Reshaping a minibinder against MraZ

A tryptophan on one of the target's helices is the most distinctive residue of the site considered here, a surface built from helices, strands and loops. The target was the transcriptional regulator MraZ from Bacillota, and the binder had 77 residues in three helices. All structures and effects on binding described here came from computer prediction, and none was measured at the bench.

Target sequence: MEESGDNSMFIGEYQHNIDTKGRIIVPAKFREELGEAMIVTRWLDGCLALYTLEQWQQVYENLKKLPSTKREVRMYTHMIMSKAAECDLDSQGRIRIPAHLTQEAKLTKNCVVVGVSDHVEIWDQTRWTDYCEAASENFEEIAESLTEFF

Starting binder: QLSPRERQIKAFARFFRRRIRELMAKRKKSGNGEDDRELARALAQFLRFLAGAYRFYRARLRNRGEEDENFLDWLFQ

The two are predicted to dock like this:
């Protein structure tokens, strides 16, 4: 029974290892929503993003439409689009991440697969832990300004 | 009229607010280090979401020529 699937969104955090061929299990709770074919690419803050083909089409079209005067934005947009790769679920519920992307995200054996609403992210475990610690410290300041919402 | 992506963003924001409230209450009762780590992970997830939602919000303002109101107010409307 799905615990968080009433929104058609990706939610949750799962620890999985990546093997030497770049294969990693997609959490069972994400597979139905992702489908059998998906797009993986470099994403913000040094992780990988994993999109359904449908969601990726929307991301791709939006990136194409946003002219930017800032070089940093153009560089990230080009990186995201040029490094994207299609990957497929195998019979064991795994995808194979191309080596150029595991290198970009500096993935080691221990990875975390995180649902973040409209897509899934894949992080190196150590980098995710560091991000969580930093987020917790910064979020207390933000949470105090958000008190009326919590 | 809300776009499908805008509806999704706002729905996730509401779900996540409820989850954080639940985790904060759980941590307050237990003093358990695992509850602290669970809350930290949920907060990190929420920040990942907020970064994307904020980019969507900013792009929406530019595309419509709308005056910047308050991102969090917009998000939780």
């Amino acid at each position: 029974m799905e615990e968080s699937g009433d929104n058609s969104m990706f939610i949750g955090e799962y620890q999985h290892n990546i093997d030497t061929k770049g294969r990693i299990i997609v959490p069972a709770k994400f597979r139905e929503e992702l489908g059998e074919a998906m797009i993986v690419t470099r994403w913000l803050d040094g992780c990988l993003a994993l999109y359904t083909l449908e969601q990726w089409q929307q991301v791709y079209e939006n990136l194409k439409k946003l002219p930017s005067t800032k070089r940093e934005v153009r560089m990230y947009t080009h990186m995201i689009m040029s490094k994207a790769a299609e990957c497929d679920l195998d019979s064991q519920g795994r995808i194979r991440i191309p080596a150029h992307l595991t290198q970009e995200a500096k993935l080691t054996k221990n990875c975390v697969v995180v649902g973040v609403s409209d897509h899934v992210e894949i992080w190196d475990q150590t980098r995710w832990t560091d991000y969580c610690e930093a987020a917790s410290e910064n979020f207390e300041e933000i949470a105090e300004s958000l008190t009326e919402f919590f | 009229q809300l776009s499908p992506r805008e509806r999704q963003i706002k729905a996730f924001a509401r779900f996540f607010r409820r989850r954080i409230r639940e985790l904060m209450a759980k941590r307050k009762k237990s003093g358990n280090g695992e509850d602290d780590r669970e809350l930290a992970r949920a907060l990190a997830q929420f920040l990942r979401f907020l970064a994307g939602a904020y980019r969507f919000y900013r792009a929406r303002l530019r595309n419509r020529g709308e005056e910047d109101e308050n991102f969090l107010d917009w998000l939780f409307q």

Each design added swaps to the current lead, the best binder up to that point, and was compared with it. Swaps always refer to binder residues.

Design 1 made F12M in helix 1 and L47F and R48I in helix 2. The starting binder had no reliable placement on the target, so the old residues had no known partners. The result was a predicted loss. The variant could not be placed reliably either, leaving no contacts to explain it.

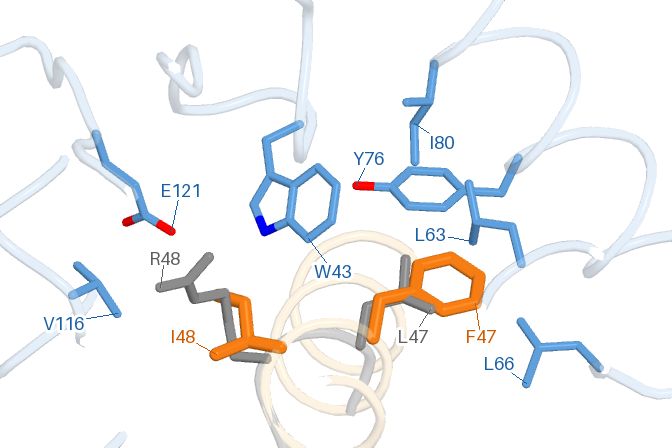
R48I and L47F near target W43, L63, V116 and E121, with the old binder laid onto the new pose, old side chains gray, new ones orange and target residues blue. Each close-up shows one of several predicted models, with close polar atoms joined by dashes; only those that persist from model to model count as bonds in the text.

Design 2 applied Q45M and R55L to helix 2 of the same unplaced binder. This brought a predicted gain, and both swaps were kept. Binder M45 lay against target V114 and W128, and binder L55 against target W43. Trading two polar side chains for nonpolar ones probably gave the helix a face that could be buried.

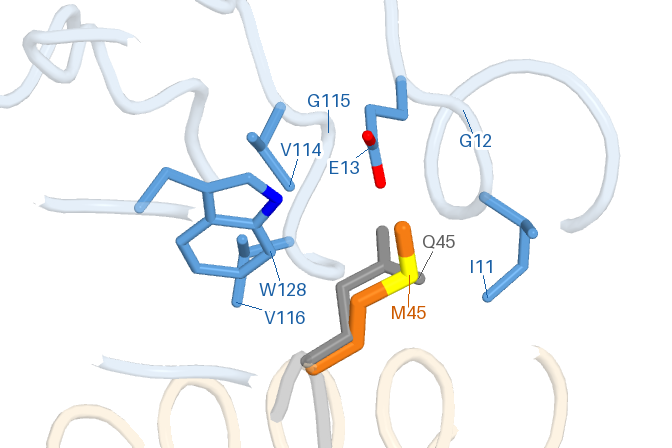
Q45M with target G12, E13, V114 and W128.

Design 3 combined M24V in helix 1, where methionine touched target F139, with A51M in helix 2, where alanine grazed target L44. Predicted binding was essentially unchanged, and the lead stayed. Binder M51 rested on target L44, but V24 had no lasting partner, and binder contacts with target F150 and L66 disappeared. These changes may have cancelled out.

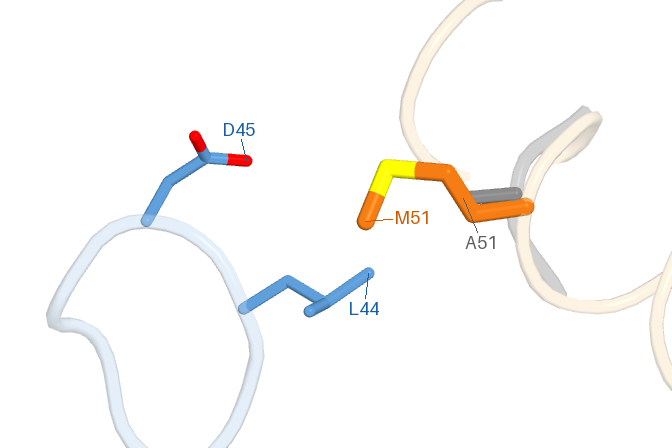
A51M beside target L44 and D45.

Design 4 made R5K and R17K in helix 1 and G52S in helix 2. Binder R5 had brushed target Q55, Q58 and D118, binder R17 had touched target F149, and G52 had no steady partner. A predicted gain made this the current lead. Binder K5 formed a salt bridge and S52 a hydrogen bond, both with target D118, while K17 kept the old contact. Binder L55 shifted from target W43 to N62. Satisfying the aspartate plausibly helped, and serine may also have steadied the helix relative to glycine.

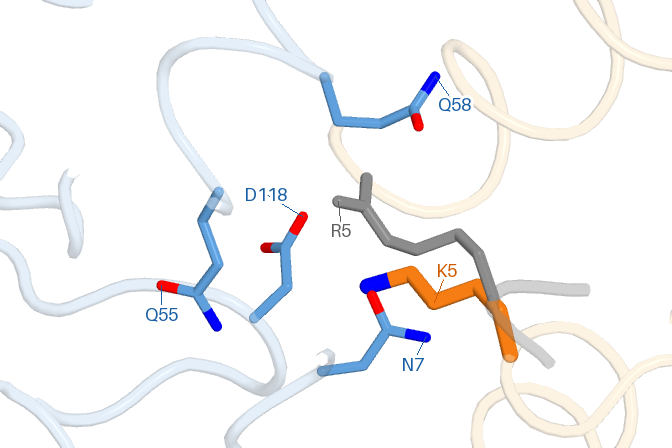
R5K with target N7, Q55, Q58 and D118.

Design 5 paired R21I with R48K. In helix 1, R21 only skimmed target F149 and F150. Binder R48 made salt bridges with target D45 and E121, hydrogen bonded to Y131 and the L44 backbone, and lay against V116, W123 and W128. The predicted loss was large, and the binder no longer had a dependable pose. R48K was the likelier cause, since lysine keeps the charge but lacks the flat guanidinium group that can donate hydrogen bonds in several directions.

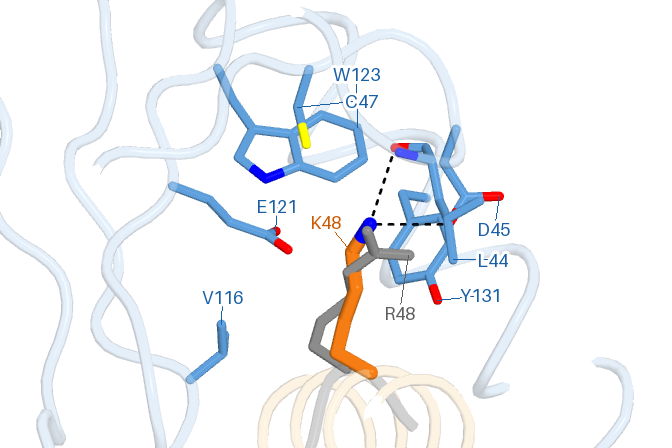
R48K among target L44, D45, E121, W123 and Y131.

Design 6 made F46M and L55R in helix 2, where phenylalanine touched target F150 and leucine touched target N62 and L66. It came out as a predicted loss. Binder M46 had no stable contact, R55 turned to target W43, and binder R48 packed less against target E121. Giving up nonpolar packing at two positions may have been the cost.

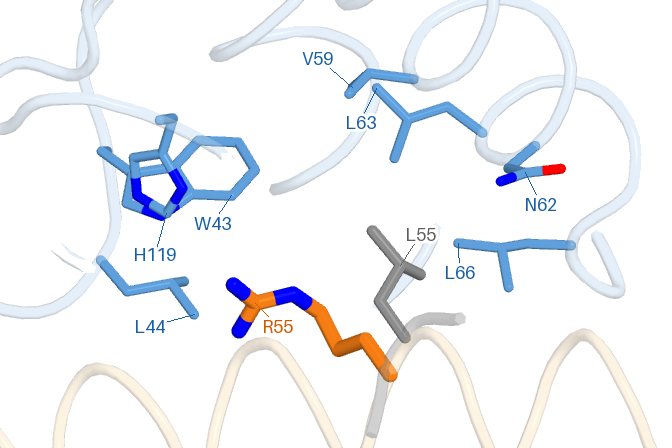
L55R with target W43, N62, L63 and L66.

Design 7 joined L55Q to F76V in helix 3. Binder L55 had sat against target N62 and L66, and binder F76 against target F149. A predicted loss followed. Binder V76 still reached target F149, but Q55 merely brushed target Y76, suggesting that a polar amide was a poor substitute for leucine here.

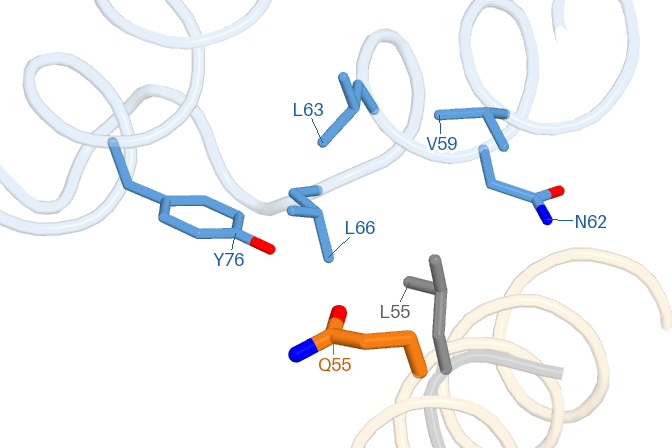
L55Q near target N62, L63, L66 and Y76.

Design 8 made L39F, R41L and R48K, all in helix 2. Binder L39 had no regular partner, R41 touched target C132 and paired with target E13, and R48 held its network around target D45 and E121. The outcome was a large predicted loss, with no trustworthy pose. R48K had now accompanied two such collapses, although removing the salt bridge at binder 41 could also have contributed.

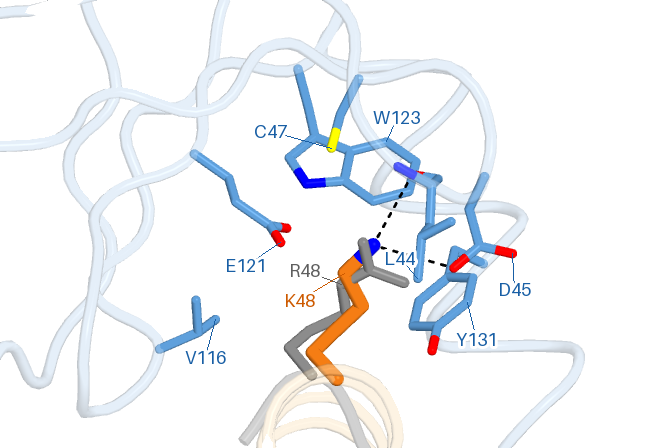
R48K with target D45, V116, E121, W123 and Y131.

Design 9 tried S52T and L55F, replacing the serine bonded to target D118 and the leucine on target N62 and L66. This gave a predicted loss. Binder F55 kept those neighbours and added target L63, while T52 rested on target H119 without the hydrogen bond. The extra packing apparently did not make up for that bond or for threonine's poorer fit in a helix.

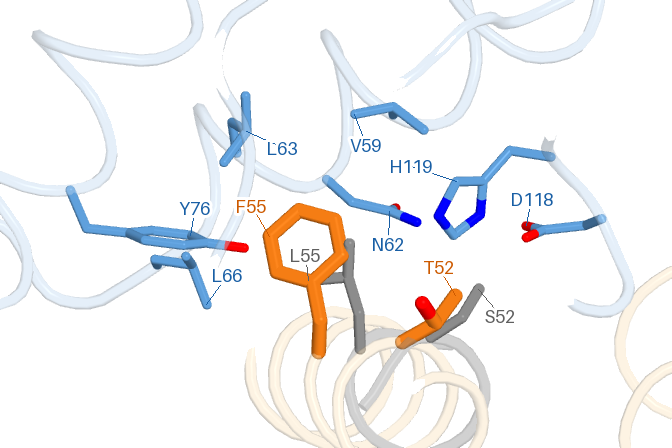
L55F and S52T with target N62, L63, L66, D118 and H119.

Design 10 made K17I, R21K and F49I. Binder K17 had touched target F149, R21 had grazed target F149 and F150, and F49 in helix 2 had touched target S117. The prediction was about level, so nothing was kept. Binder I17 and K21 both met target F150, with K21 bonding to its backbone, but I49 only brushed target V116 and binder R48 lost packing on target E121. Added contacts at the target's tail may have been offset nearer the centre.

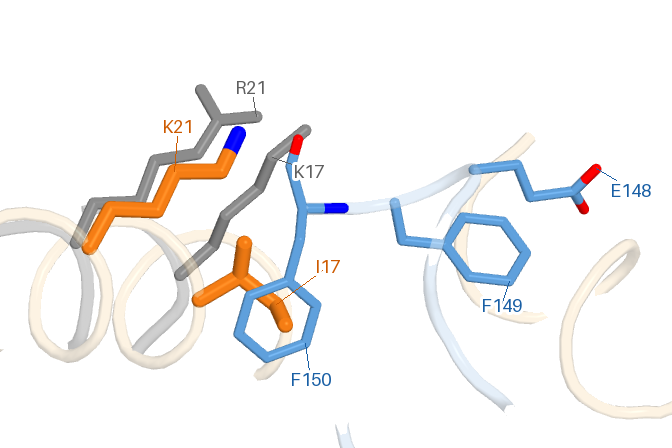
K17I and R21K near target E148, F149 and F150.

Design 11 combined R27Y, at a helix 1 position with no steady partner, and A44H, at a helix 2 alanine nestled against target W128, Y131 and C132. A large predicted loss resulted, and the pose became unreliable. Most likely the histidine ring could not fit a space that suited a methyl group.

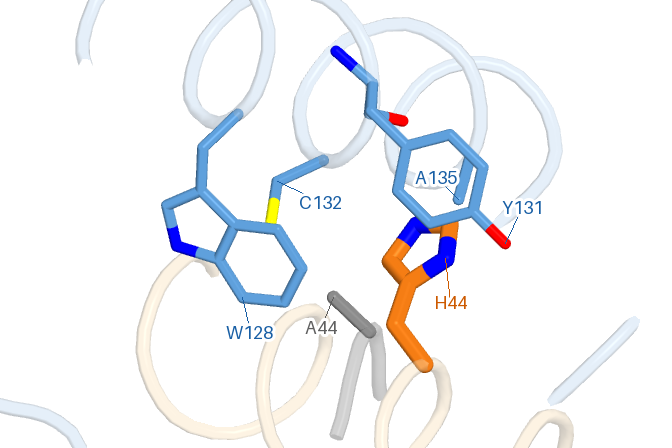
A44H against target W128, Y131, C132 and A135.

Design 12 made F12M and N63D. Binder F12 had lain on target M9, I11 and S117, and N63, at the far end of helix 2, on target K65. The pair produced a predicted gain and entered the lead. Binder M12 retained target M9 and S117, and binder D63 added a salt bridge to target K65. That charge pair was the clearest explanation, and several binder contacts with target F149 and F150 vanished without preventing the gain.

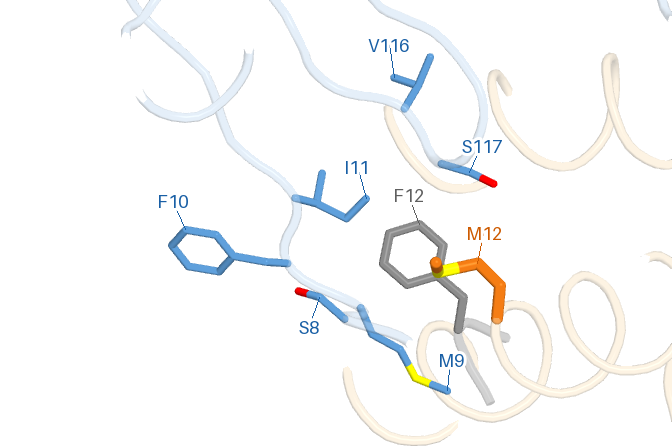
F12M with target M9, I11 and S117.

Design 13 made M45A, L55S and D63E. Binder M45 had covered target G12, V114 and W128, L55 had covered target N62, L63 and L66, and D63 had paired with target K65. The predicted loss was large, with no credible pose remaining. Since glutamate preserved the charge, shrinking two nonpolar side chains seemed the more probable cause.

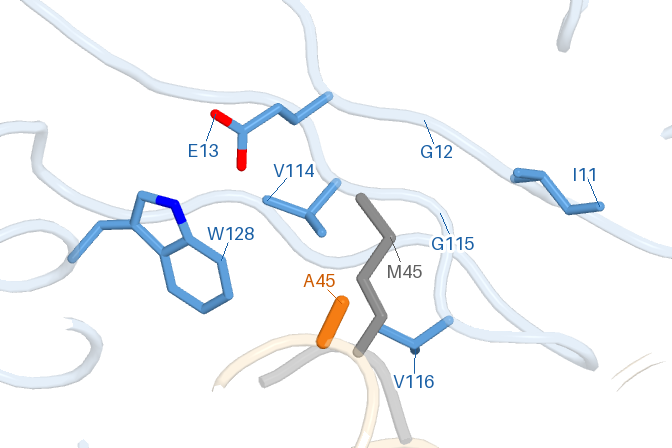
M45A with target G12, E13, V114 and W128.

Design 14 made D36R and R62V in helix 2 and D73A in helix 3. Neither aspartate had a consistent partner, while binder R62 touched target K65 and bonded to its backbone. All three swaps were carried forward on a predicted gain. Binder V62 still touched target K65, R36 grazed target S136, and A73 grazed target F149. Binder K17 and R21 gained backbone hydrogen bonds to target F149 and F150. Those bonds may have helped, as may removing a positive charge beside the target's lysine.

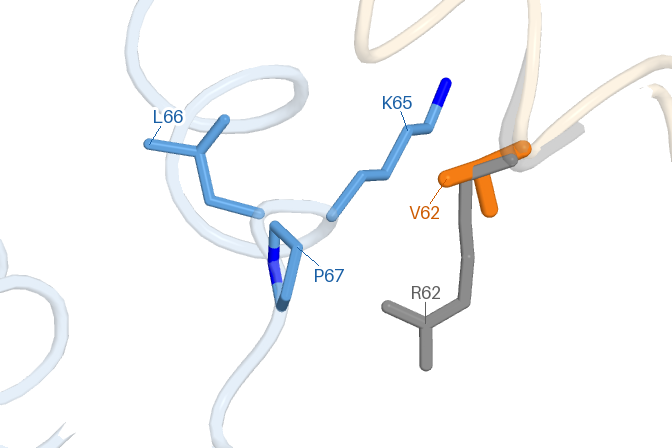
R62V beside target K65, L66 and P67.

Design 15 changed only M24E, at the methionine touching target F139. It yielded a predicted gain and became the current lead. Binder E24 had no steady target contact, and the two new backbone bonds were lost, but binder F46 and L47 now met target F139 and binder R41 met target C132. The benefit was probably indirect, with helix 2 settling against the phenylalanine that methionine had occupied.

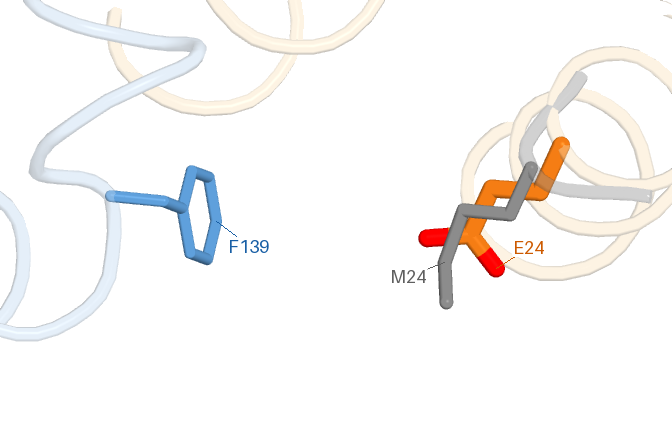
M24E near target F139.

Design 16 made M45P and L47I. Binder M45 had touched target G12, E13, V114 and W128, and binder L47 had sat among target Y131, A135, F139, I142, A143 and L146. The model returned a predicted loss. Binder P45 kept only target W128, and I47 only target A135, F139 and I142. Both covered less surface, and proline probably disturbed the helix as well.

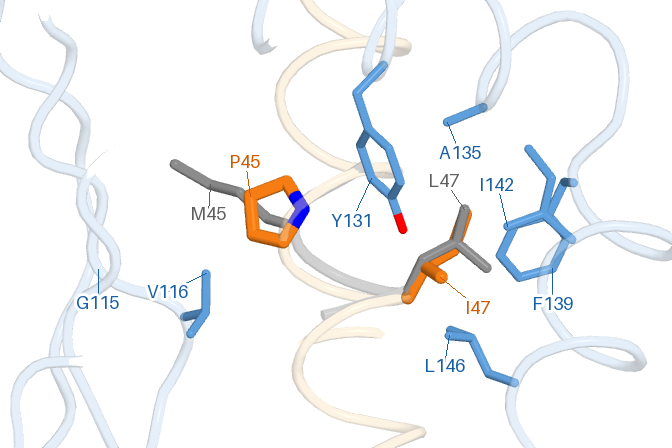
L47I and M45P with target V116, Y131, A135, F139, I142 and L146.

Design 17 tested D63F alone, replacing the aspartate paired with target K65. This one swap caused a large predicted loss. Binder F63 still touched the lysine but could not form a salt bridge, and binder F46 and L47 lost target F139. The charge pair appeared to help seat the whole helix.

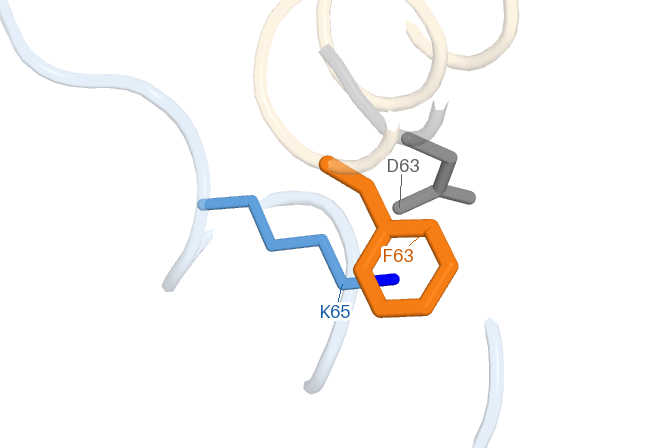
D63F beside target K65.

Design 18 made R48L, D63S and F71Y. Binder R48 had paired with target D45 and E121, D63 with target K65, and F71 in helix 3 had rested on target T147. Together they gave a large predicted loss. Binder L48 kept much of the packing but none of the polar bonds, S63 offered target K65 only a hydrogen bond, and Y71 had no lasting contact. Nonpolar bulk and a neutral hydroxyl seemingly could not replace the charge pairs.

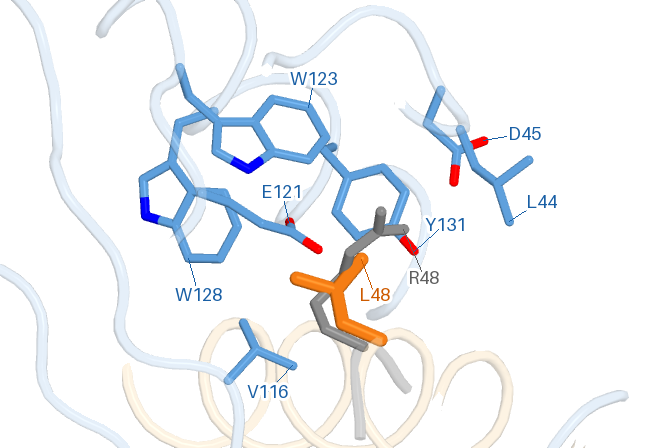
R48L among target D45, V116, E121, W123, W128 and Y131.

Design 19 made L55M and F71L, where leucine touched target N62, L63, L66 and F150 and phenylalanine touched target T147. The result was a predicted loss. Binder M55 lay on target W43, L63 and L66, L71 had no steady partner, and binder F46 and L47 lost target F139. Even these conservative swaps may have shifted the binder's seating.

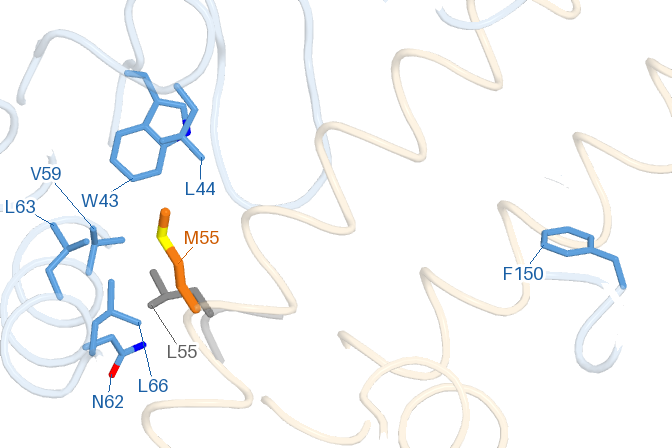
L55M with target W43, N62, L63, L66 and F150.

The best binder overall was design 15, a large predicted gain over the start, with a confidently modelled interface. It carried R5K, F12M, R17K, M24E, D36R, Q45M, G52S, R55L, R62V, N63D and D73A.

Final binder: QLSPKERQIKAMARFFKRRIRELEAKRKKSGNGEDRRELARALAMFLRFLASAYLFYRARLVDRGEEDENFLAWLFQ

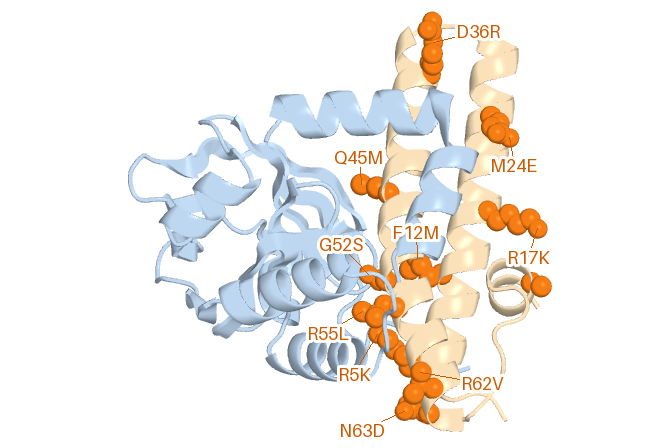
The final complex, with the target pale blue, the binder pale orange and side chains that differ from the start as orange spheres.

The predictions favored a binder whose second helix carried the interface with both charge pairs and nonpolar packing. They favored arginine at binder 48 for target D45 and E121, aspartate at 63 for target K65, serine at 52 for target D118 and H119, and arginine at 41 for target E13. Around these, they favored a small alanine at binder 44, methionine at 45 over target V114 and W128, leucine at 47 among the target's helical residues from Y131 to L146, and leucine at 55 against target L63 and L66. Glutamate was preferred to methionine at binder 24, and phenylalanine at 71 supplied a contact with target T147.

The predictions argued against replacing binder R48, even with lysine, and against removing the charge at 63, adding bulk at 44, shortening 45 or substituting L55. Only the swaps M24E and D63F were tested alone, so the other preferences remain inferences from combined changes.